User: The target is a vertebrate cytochrome c oxidase subunit: MAEDIKAKLENYRTAPFDARFPNQNQTRNCWSNYLDYHRCQKALDAKGVDNTPCDWYKRVYKSLCPMSWIEKWDDQREAGTFPGKI

The starting antibody Fv is: VH: QVQLVESGGGVVRPGRSLRLSCAASGFTLGQYDMNWVRQAPGKGLEWVAYIGSAFGITYYRDSVKGRFTISRDDSKNTLYLQMNSLRTEDTAVYYCARAWFEMNPGNVPSEIMDVWGLGTTVTVSS VL: DIVMTQSPLSLSVTPGEPASISCRSSQSVVTTDGNSYLDWYLQKPGHSPQLLIYLASNRYSGVPDRFSGSGSGTEYTLKISRVEAEDVGVYYCMQDLPTRDTFGQGTKLEIK

This is the structural model for those sequences.
Amino acid sequence: MAEDIKAKLENYRTAPFDARFPNQNQTRNCWSNYLDYHRCQKALDAKGVDNTPCDWYKRVYKSLCPMSWIEKWDDQREAGTFPGKI
Amino acid sequence: QVQLVESGGGVVRPGRSLRLSCAASGFTLGQYDMNWVRQAPGKGLEWVAYIGSAFGITYYRDSVKGRFTISRDDSKNTLYLQMNSLRTEDTAVYYCARAWFEMNPGNVPSEIMDVWGLGTTVTVSS
Amino acid sequence: DIVMTQSPLSLSVTPGEPASISCRSSQSVVTTDGNSYLDWYLQKPGHSPQLLIYLASNRYSGVPDRFSGSGSGTEYTLKISRVEAEDVGVYYCMQDLPTRDTFGQGTKLEIK
């Protein structure tokens, strides 16, 4: 689990950047890291192990995602209407 | 060029098993959630199963839960569907489909199926 | 599960004329954010499905502007302003609320 998270984070660090389309990969990276944070937490909690390694995903999505998207998605998760599968 | 190609379909008797494969090319499968969708002869589309890109997230339609297992091998860029205890009502063309995140201009996320495979036919008959 | 009911199940349209397809859901597909989680797919003869519309009204990339979607709550409509020969196929609505996707039974569009 910890090794899987580390490998996944390193793969995300090498995503290419194209200045002509500055938000294209950022939007997808935002979404993927938001999902991965909550999936990671659920998986580690289910195993009864420390879930603090998941915090890397949270730091990434907080840097990439507009705050309004995060607030909306957090509200949707609490209401049971979030469109992503976690 | 993004492509999905299914294989492993065939004709089997009820109660037997088949394993479907879905080979991805032109993109890294491990970065995407994936679906299986089926279509019985002369009928409409029916969602079957979903697998997340990580962390063991899977969902199944009720009629296949416990009999079908969706899995992935990202080192082979391949998605699988293990179908056990097959029934005649499982007869269909099976498609794999890539889940894609699409952001509405109003900042609303939608997970859609943007890339579909060609389909592989499963026939369950005595 | 949410049952998606389409009407008509079949329609025949003269090229250049409009077409309209309805989709009704057994429960609201609108979430607390006010958005409708309903998509439209087209399956052309001999092909796998392709996405047309997502979130009820947004055209997917490359979809011609003659396709439009509308609706709210449990009632949704796909419109084609001028049907072309390439539009032949079976149209499906689908709800994509969490955990389970369900399709309508399909609407076959043919050219007269």

Where does it sit on the target?

Reply: Numbering each chain sequentially, the heavy loops cover a helical surface around target R28, W31 and R39 and reach the tail at K85. Light CDR-L1 meets target Q76, T81 and P83. All structures and binding effects here are computed, not measured, and may be mistaken. Each design is compared with the template, the best one so far.

User: Would light D33K be a stronger or a weaker candidate for binding?

Reply: Weaker, the prediction suggests. Light D33, in CDR-L1, hydrogen-bonds to target Q76. Lysine reverses the charge and cannot accept a hydrogen bond, which may be the cost, though the design has no reliable pose to show it.

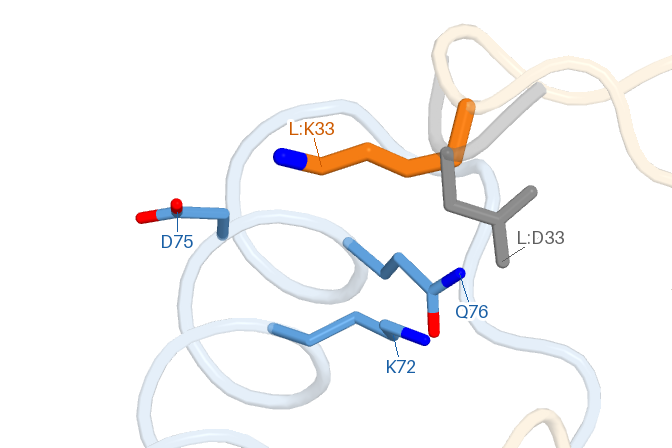
Light D33K near target K72, D75 and Q76, with the old side chain gray, the new one orange and target residues blue. These views use one predicted model apiece and draw its polar contacts as dashes; some don't hold up in repeat predictions, and the text doesn't count them.

User: Would heavy N107F outcompete the template?

Reply: Plausibly not; they are predicted to be evenly matched. Both residues rest against target W69 from CDR-H3. The backbone hydrogen bond between heavy N107 and target K72 goes, as does one between heavy Q31 and target R28. The starting design remains the template.

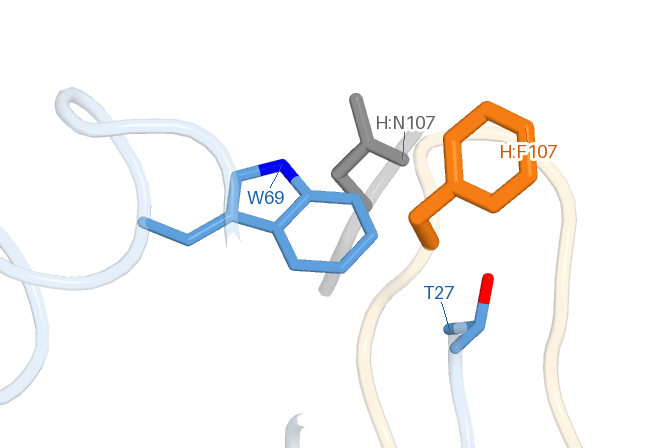
Heavy N107F beside target T27 and W69.

User: Classify the effect of heavy F55E on affinity: enhancing, neutral or detrimental?

Reply: Detrimental, as modelled. Heavy F55, in CDR-H2, lies against target D36, R39, C40 and Y57. Glutamate cannot be placed with confidence, but it presumably gives up the ring's broad contact and brings an acid near target D36.

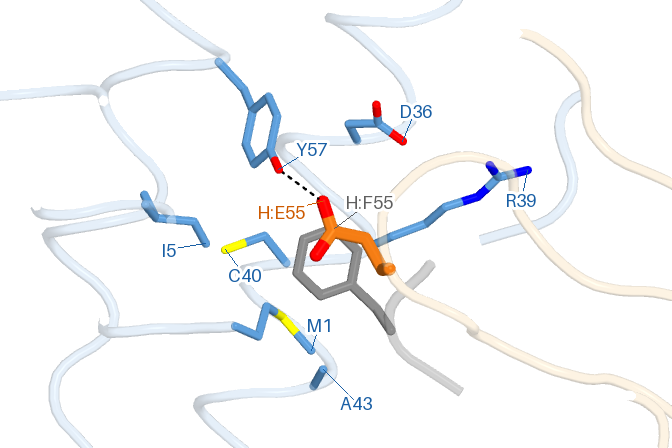
Heavy F55E among target D36, R39, C40 and Y57.

User: If heavy A54K were made, would it lose grip on the target?

Reply: No, its grip is predicted to tighten greatly. The CDR-H2 alanine only grazes target K8 and R39, whereas lysine reaches target D36 and forms a salt bridge, the likely source of the gain.

Elsewhere, target R28 trades its contacts with heavy Q31 and Y32 for a backbone hydrogen bond with heavy F101 and a salt bridge with heavy E102. Heavy F101 leaves target T27, and light D33 pairs with target K72. This design becomes the template.

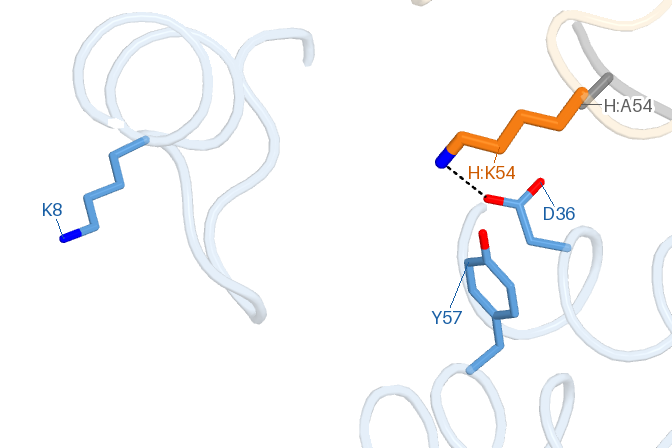
Heavy A54K with target K8, D36 and Y57.

User: What binding outcome is expected for heavy F101I?

Reply: Likely comparable to the template, which stays. At this CDR-H3 position, isoleucine keeps the backbone hydrogen bond to target R28 and the contact with target W31, and also leans on that arginine. A branched hydrophobic side chain apparently serves as well as the ring.

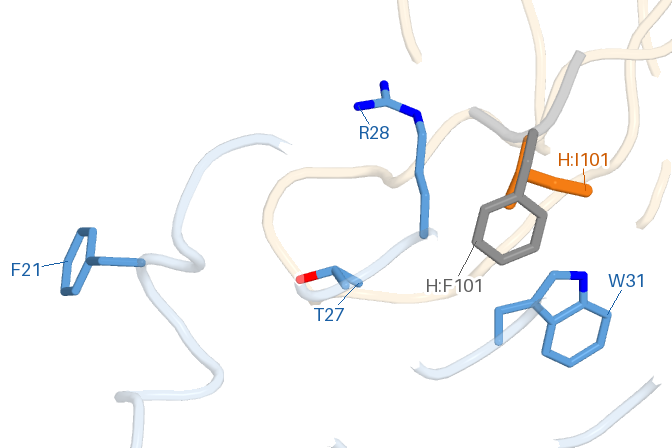
Heavy F101I near target R28 and W31.

User: Does heavy E102Y improve binding?

Reply: No, it is a predicted regression. This CDR-H3 glutamate forms a salt bridge with target R28, while tyrosine lies against target Q24 instead. Heavy F101 and M103 pick up contacts, but heavy Q31 leaves target R20. Losing the charge pair may contribute.

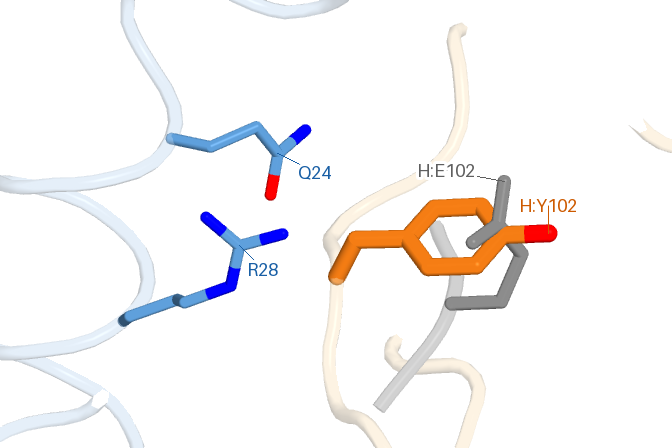
Heavy E102Y with target Q24 and R28.

User: Is heavy E111R a stronger or a weaker candidate?

Reply: Far weaker, by prediction. In the template, heavy E111 of CDR-H3 just brushes target K85. Arginine presses against that lysine, so repulsion between positive charges is a likely cause. Some contacts form elsewhere, but heavy F101 and E102 both lose their bonds to target R28.

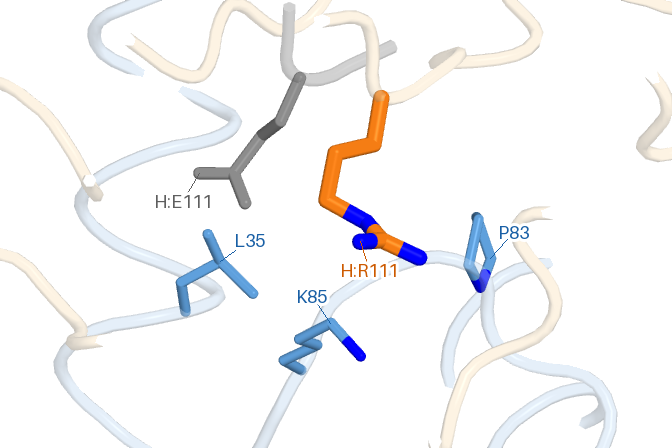
Heavy E111R near target L35, P83 and K85.

User: Would heavy F55R outcompete the template?

Reply: No, it is expected to lose by a wide margin. The swap removes the ring lying on target D36, R39, C40 and Y57, and no dependable pose emerges. A flexible, charged side chain probably fills that patch poorly, especially beside target R39.

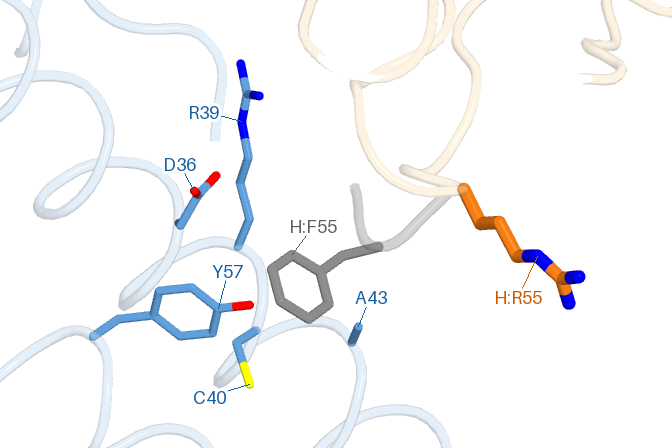
Heavy F55R laid onto the template's pose, with target D36, R39, C40 and Y57.

User: Is heavy F101D enhancing, neutral or detrimental for affinity?

Reply: Strongly detrimental, in the prediction. Heavy F101 sits against target W31, with a backbone hydrogen bond to target R28. Where aspartate would sit is uncertain. Since isoleucine is tolerated, the trouble seems to be a short, charged group at a spot suited to hydrophobic bulk.

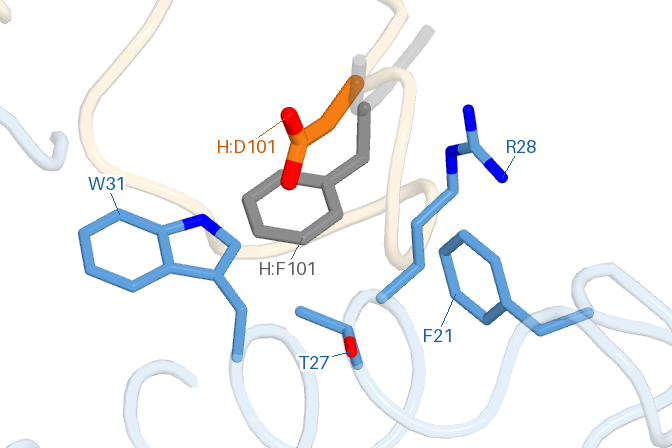
Heavy F101D laid onto the template's pose, near target R28 and W31.

User: Would heavy D33E lose grip on the target?

Reply: Yes, its modelled grip loosens sharply. Heavy D33, in CDR-H1, forms a salt bridge with target R39. Glutamate keeps the charge but adds a methylene, which suggests that reach matters here, although there is no trustworthy pose to confirm it.

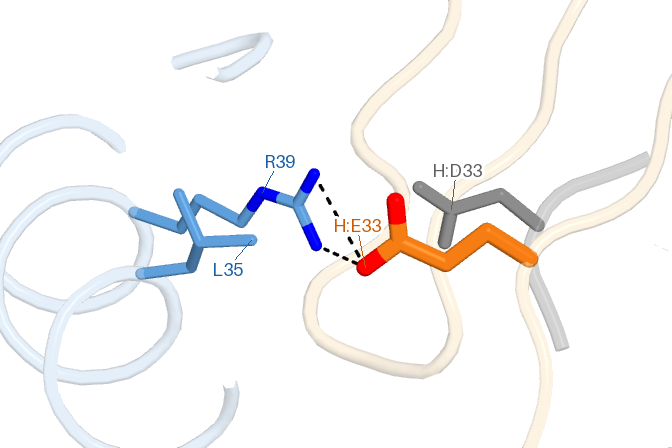
Heavy D33E beside target L35 and R39.

User: Report the expected outcome of light Y37G.

Reply: Binding is likely impaired relative to the template. The CDR-L1 tyrosine rests on target P83, a commonly favorable pairing of aromatic ring and proline, and glycine makes no lasting contact. Target Q76 also switches its hydrogen bond from light D33 to light T32, so the loop may shift.

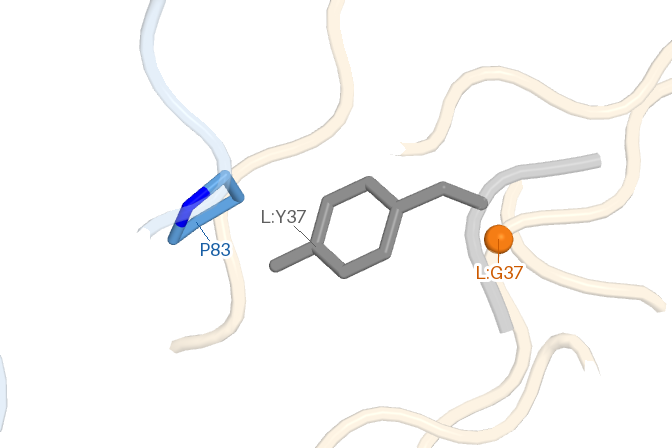
Light Y37G next to target P83.

User: Does light T31E/D33S represent an improvement?

Reply: No, computed binding declines. In CDR-L1, light E31 gains a hydrogen bond to target Q76, which threonine hardly reaches. Light S33, however, gives up aspartate's bond to that glutamine and its salt bridge with target K72. Heavy-chain contacts with target R20 and R28 also go. Neither swap can be blamed alone.

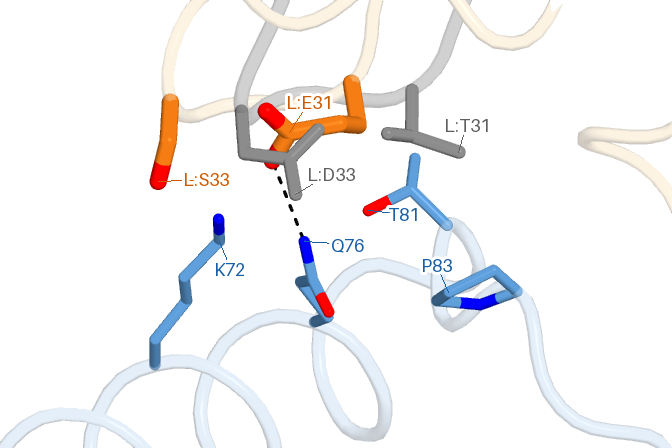
Light T31E/D33S with target K72, Q76 and T81.

User: Would heavy F55N make a stronger or a weaker candidate?

Reply: Much weaker, it appears from the prediction. Asparagine replaces the ring against target D36, R39, C40 and Y57, and its own placement is unresolved. As it is neutral, the losses at this position probably reflect missing hydrophobic bulk more than any particular charge.

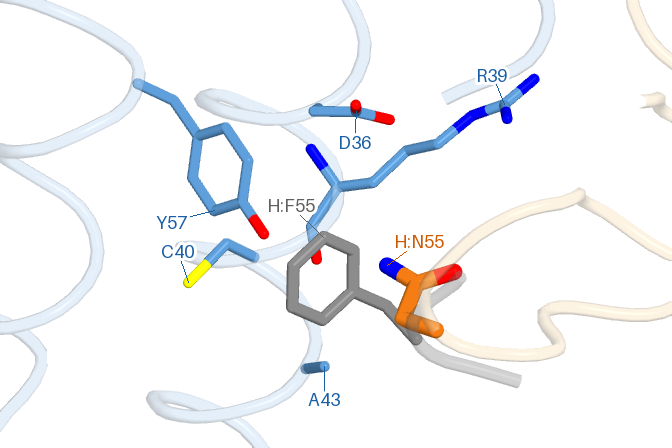
Heavy F55N laid onto the template's pose, with target D36, R39, C40 and Y57.

User: Would light P98E outcompete the template?

Reply: Plausibly not; their modelled binding is about equal. The CDR-L3 proline has no consistent target contact, and glutamate merely skims target K85. The salt bridge from heavy E102 to target R28 disappears at no clear cost, so its loss may not fully explain heavy E102Y. The template still carries only heavy A54K.

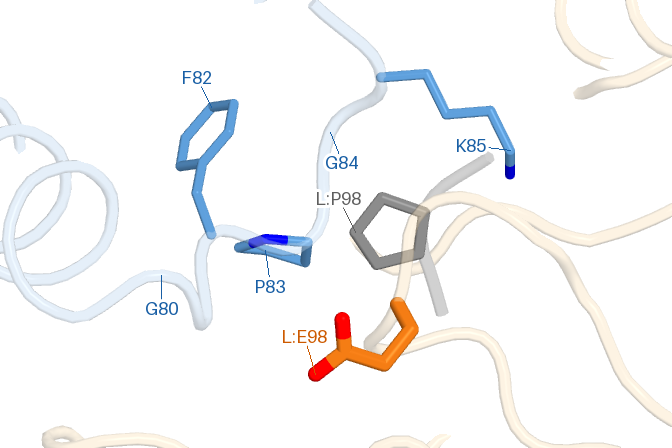
Light P98E near target F82, P83 and K85.

User: How would you classify heavy G52V/light T31N: enhancing, neutral or detrimental?

Reply: Enhancing, by prediction. In CDR-H2, valine packs against target R39, which glycine scarcely meets. In CDR-L1, asparagine turns threonine's glancing contact with target T81 into packing and a hydrogen bond to its backbone.

Heavy S53 also gains a hydrogen bond to target R39, heavy I57 meets target K42, and heavy F101 meets target G84. Heavy P109 leaves target W73, and light D33 loses its salt bridge with target K72. Either swap or both could be responsible, and both enter the template.

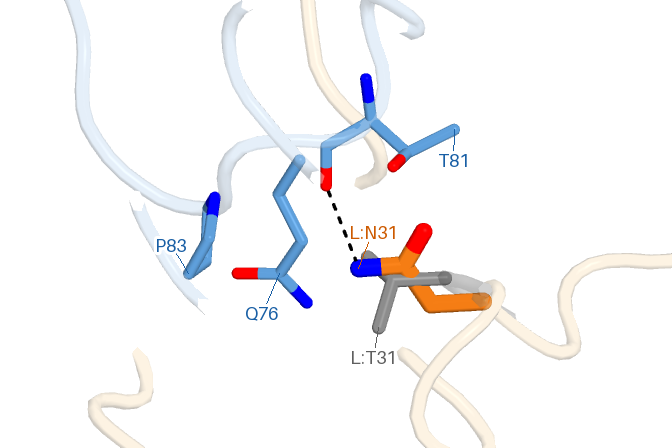
Light T31N with target Q76, T81 and P83.

User: If heavy M103F were made, would it lose grip?

Reply: No, its grip is expected to tighten. In the template this CDR-H3 methionine lies on target T27, R28 and W31, and phenylalanine meets the same residues. A flat, rigid ring may fit better beside the tryptophan and arginine. Heavy N107 gains a hydrogen bond to target T27, while light N31 loses its packing on target T81. The swap is carried forward.

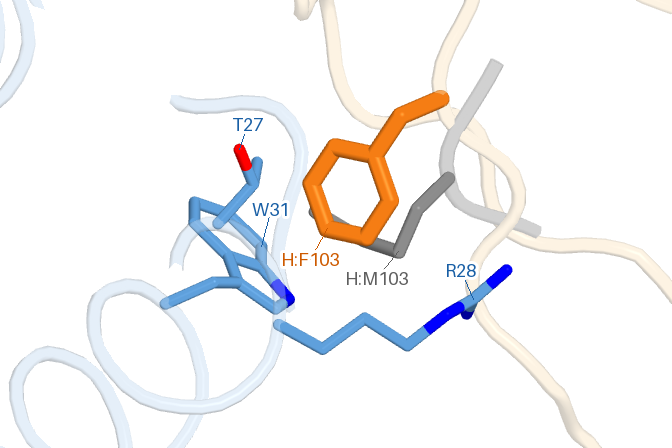
Heavy M103F against target T27, R28 and W31.

User: What is the expected outcome of heavy F101Y?

Reply: Binding is likely comparable to the template's. Tyrosine preserves the contacts with target R28, W31, L35 and G84 and adds a hydrogen bond to the backbone of target K85. That bond may only repay the cost of taking the hydroxyl out of water. Phenylalanine stays.

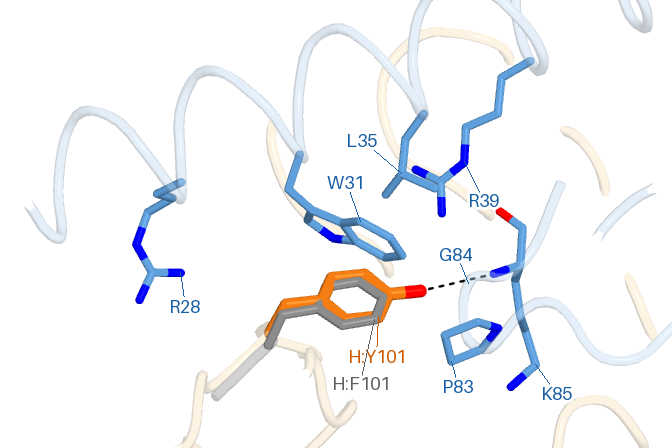
Heavy F101Y among target R28, W31, L35, G84 and K85.

User: Which design is best overall?

Reply: The one with heavy G52V/A54K/M103F and light T31N. It is predicted to bind far better than the start, and its interface is modelled with confidence.

Its sequence is: VH: QVQLVESGGGVVRPGRSLRLSCAASGFTLGQYDMNWVRQAPGKGLEWVAYIVSKFGITYYRDSVKGRFTISRDDSKNTLYLQMNSLRTEDTAVYYCARAWFEFNPGNVPSEIMDVWGLGTTVTVSS VL: DIVMTQSPLSLSVTPGEPASISCRSSQSVVNTDGNSYLDWYLQKPGHSPQLLIYLASNRYSGVPDRFSGSGSGTEYTLKISRVEAEDVGVYYCMQDLPTRDTFGQGTKLEIK

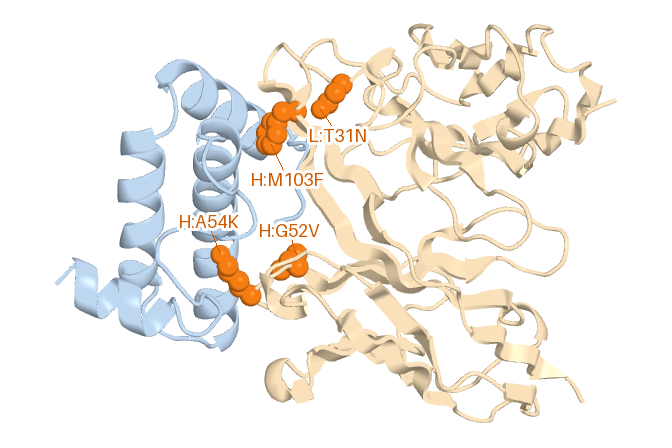
The whole final complex, with the target pale blue, the binder pale orange and the side chains that differ from the start as orange spheres.

User: What does this target want from a binder?

Reply: Around target D36 and R39, the predictions favor matched charges beside hydrophobic packing. Heavy K54 pairs with the aspartate, the short heavy D33 pairs with the arginine, and the ring of heavy F55 covers both. Around target W31 they favor hydrophobic bulk: phenylalanine over methionine at heavy 103, and phenylalanine, isoleucine or tyrosine at heavy 101.

Along the target's tail, they favor the ring of light Y37 on target P83. Light N31 at target T81 and heavy V52 at target R39 are supported only as a pair.

They argue against charged or small polar residues at heavy 55, aspartate at heavy 101, a longer acid at heavy 33, tyrosine at heavy 102 and glycine at light 37. Positive charge is also disfavored at light 33 and at heavy 111, beside target K85. An added hydrogen bond does not by itself bring a predicted gain, so match each side chain's size and charge to its patch first.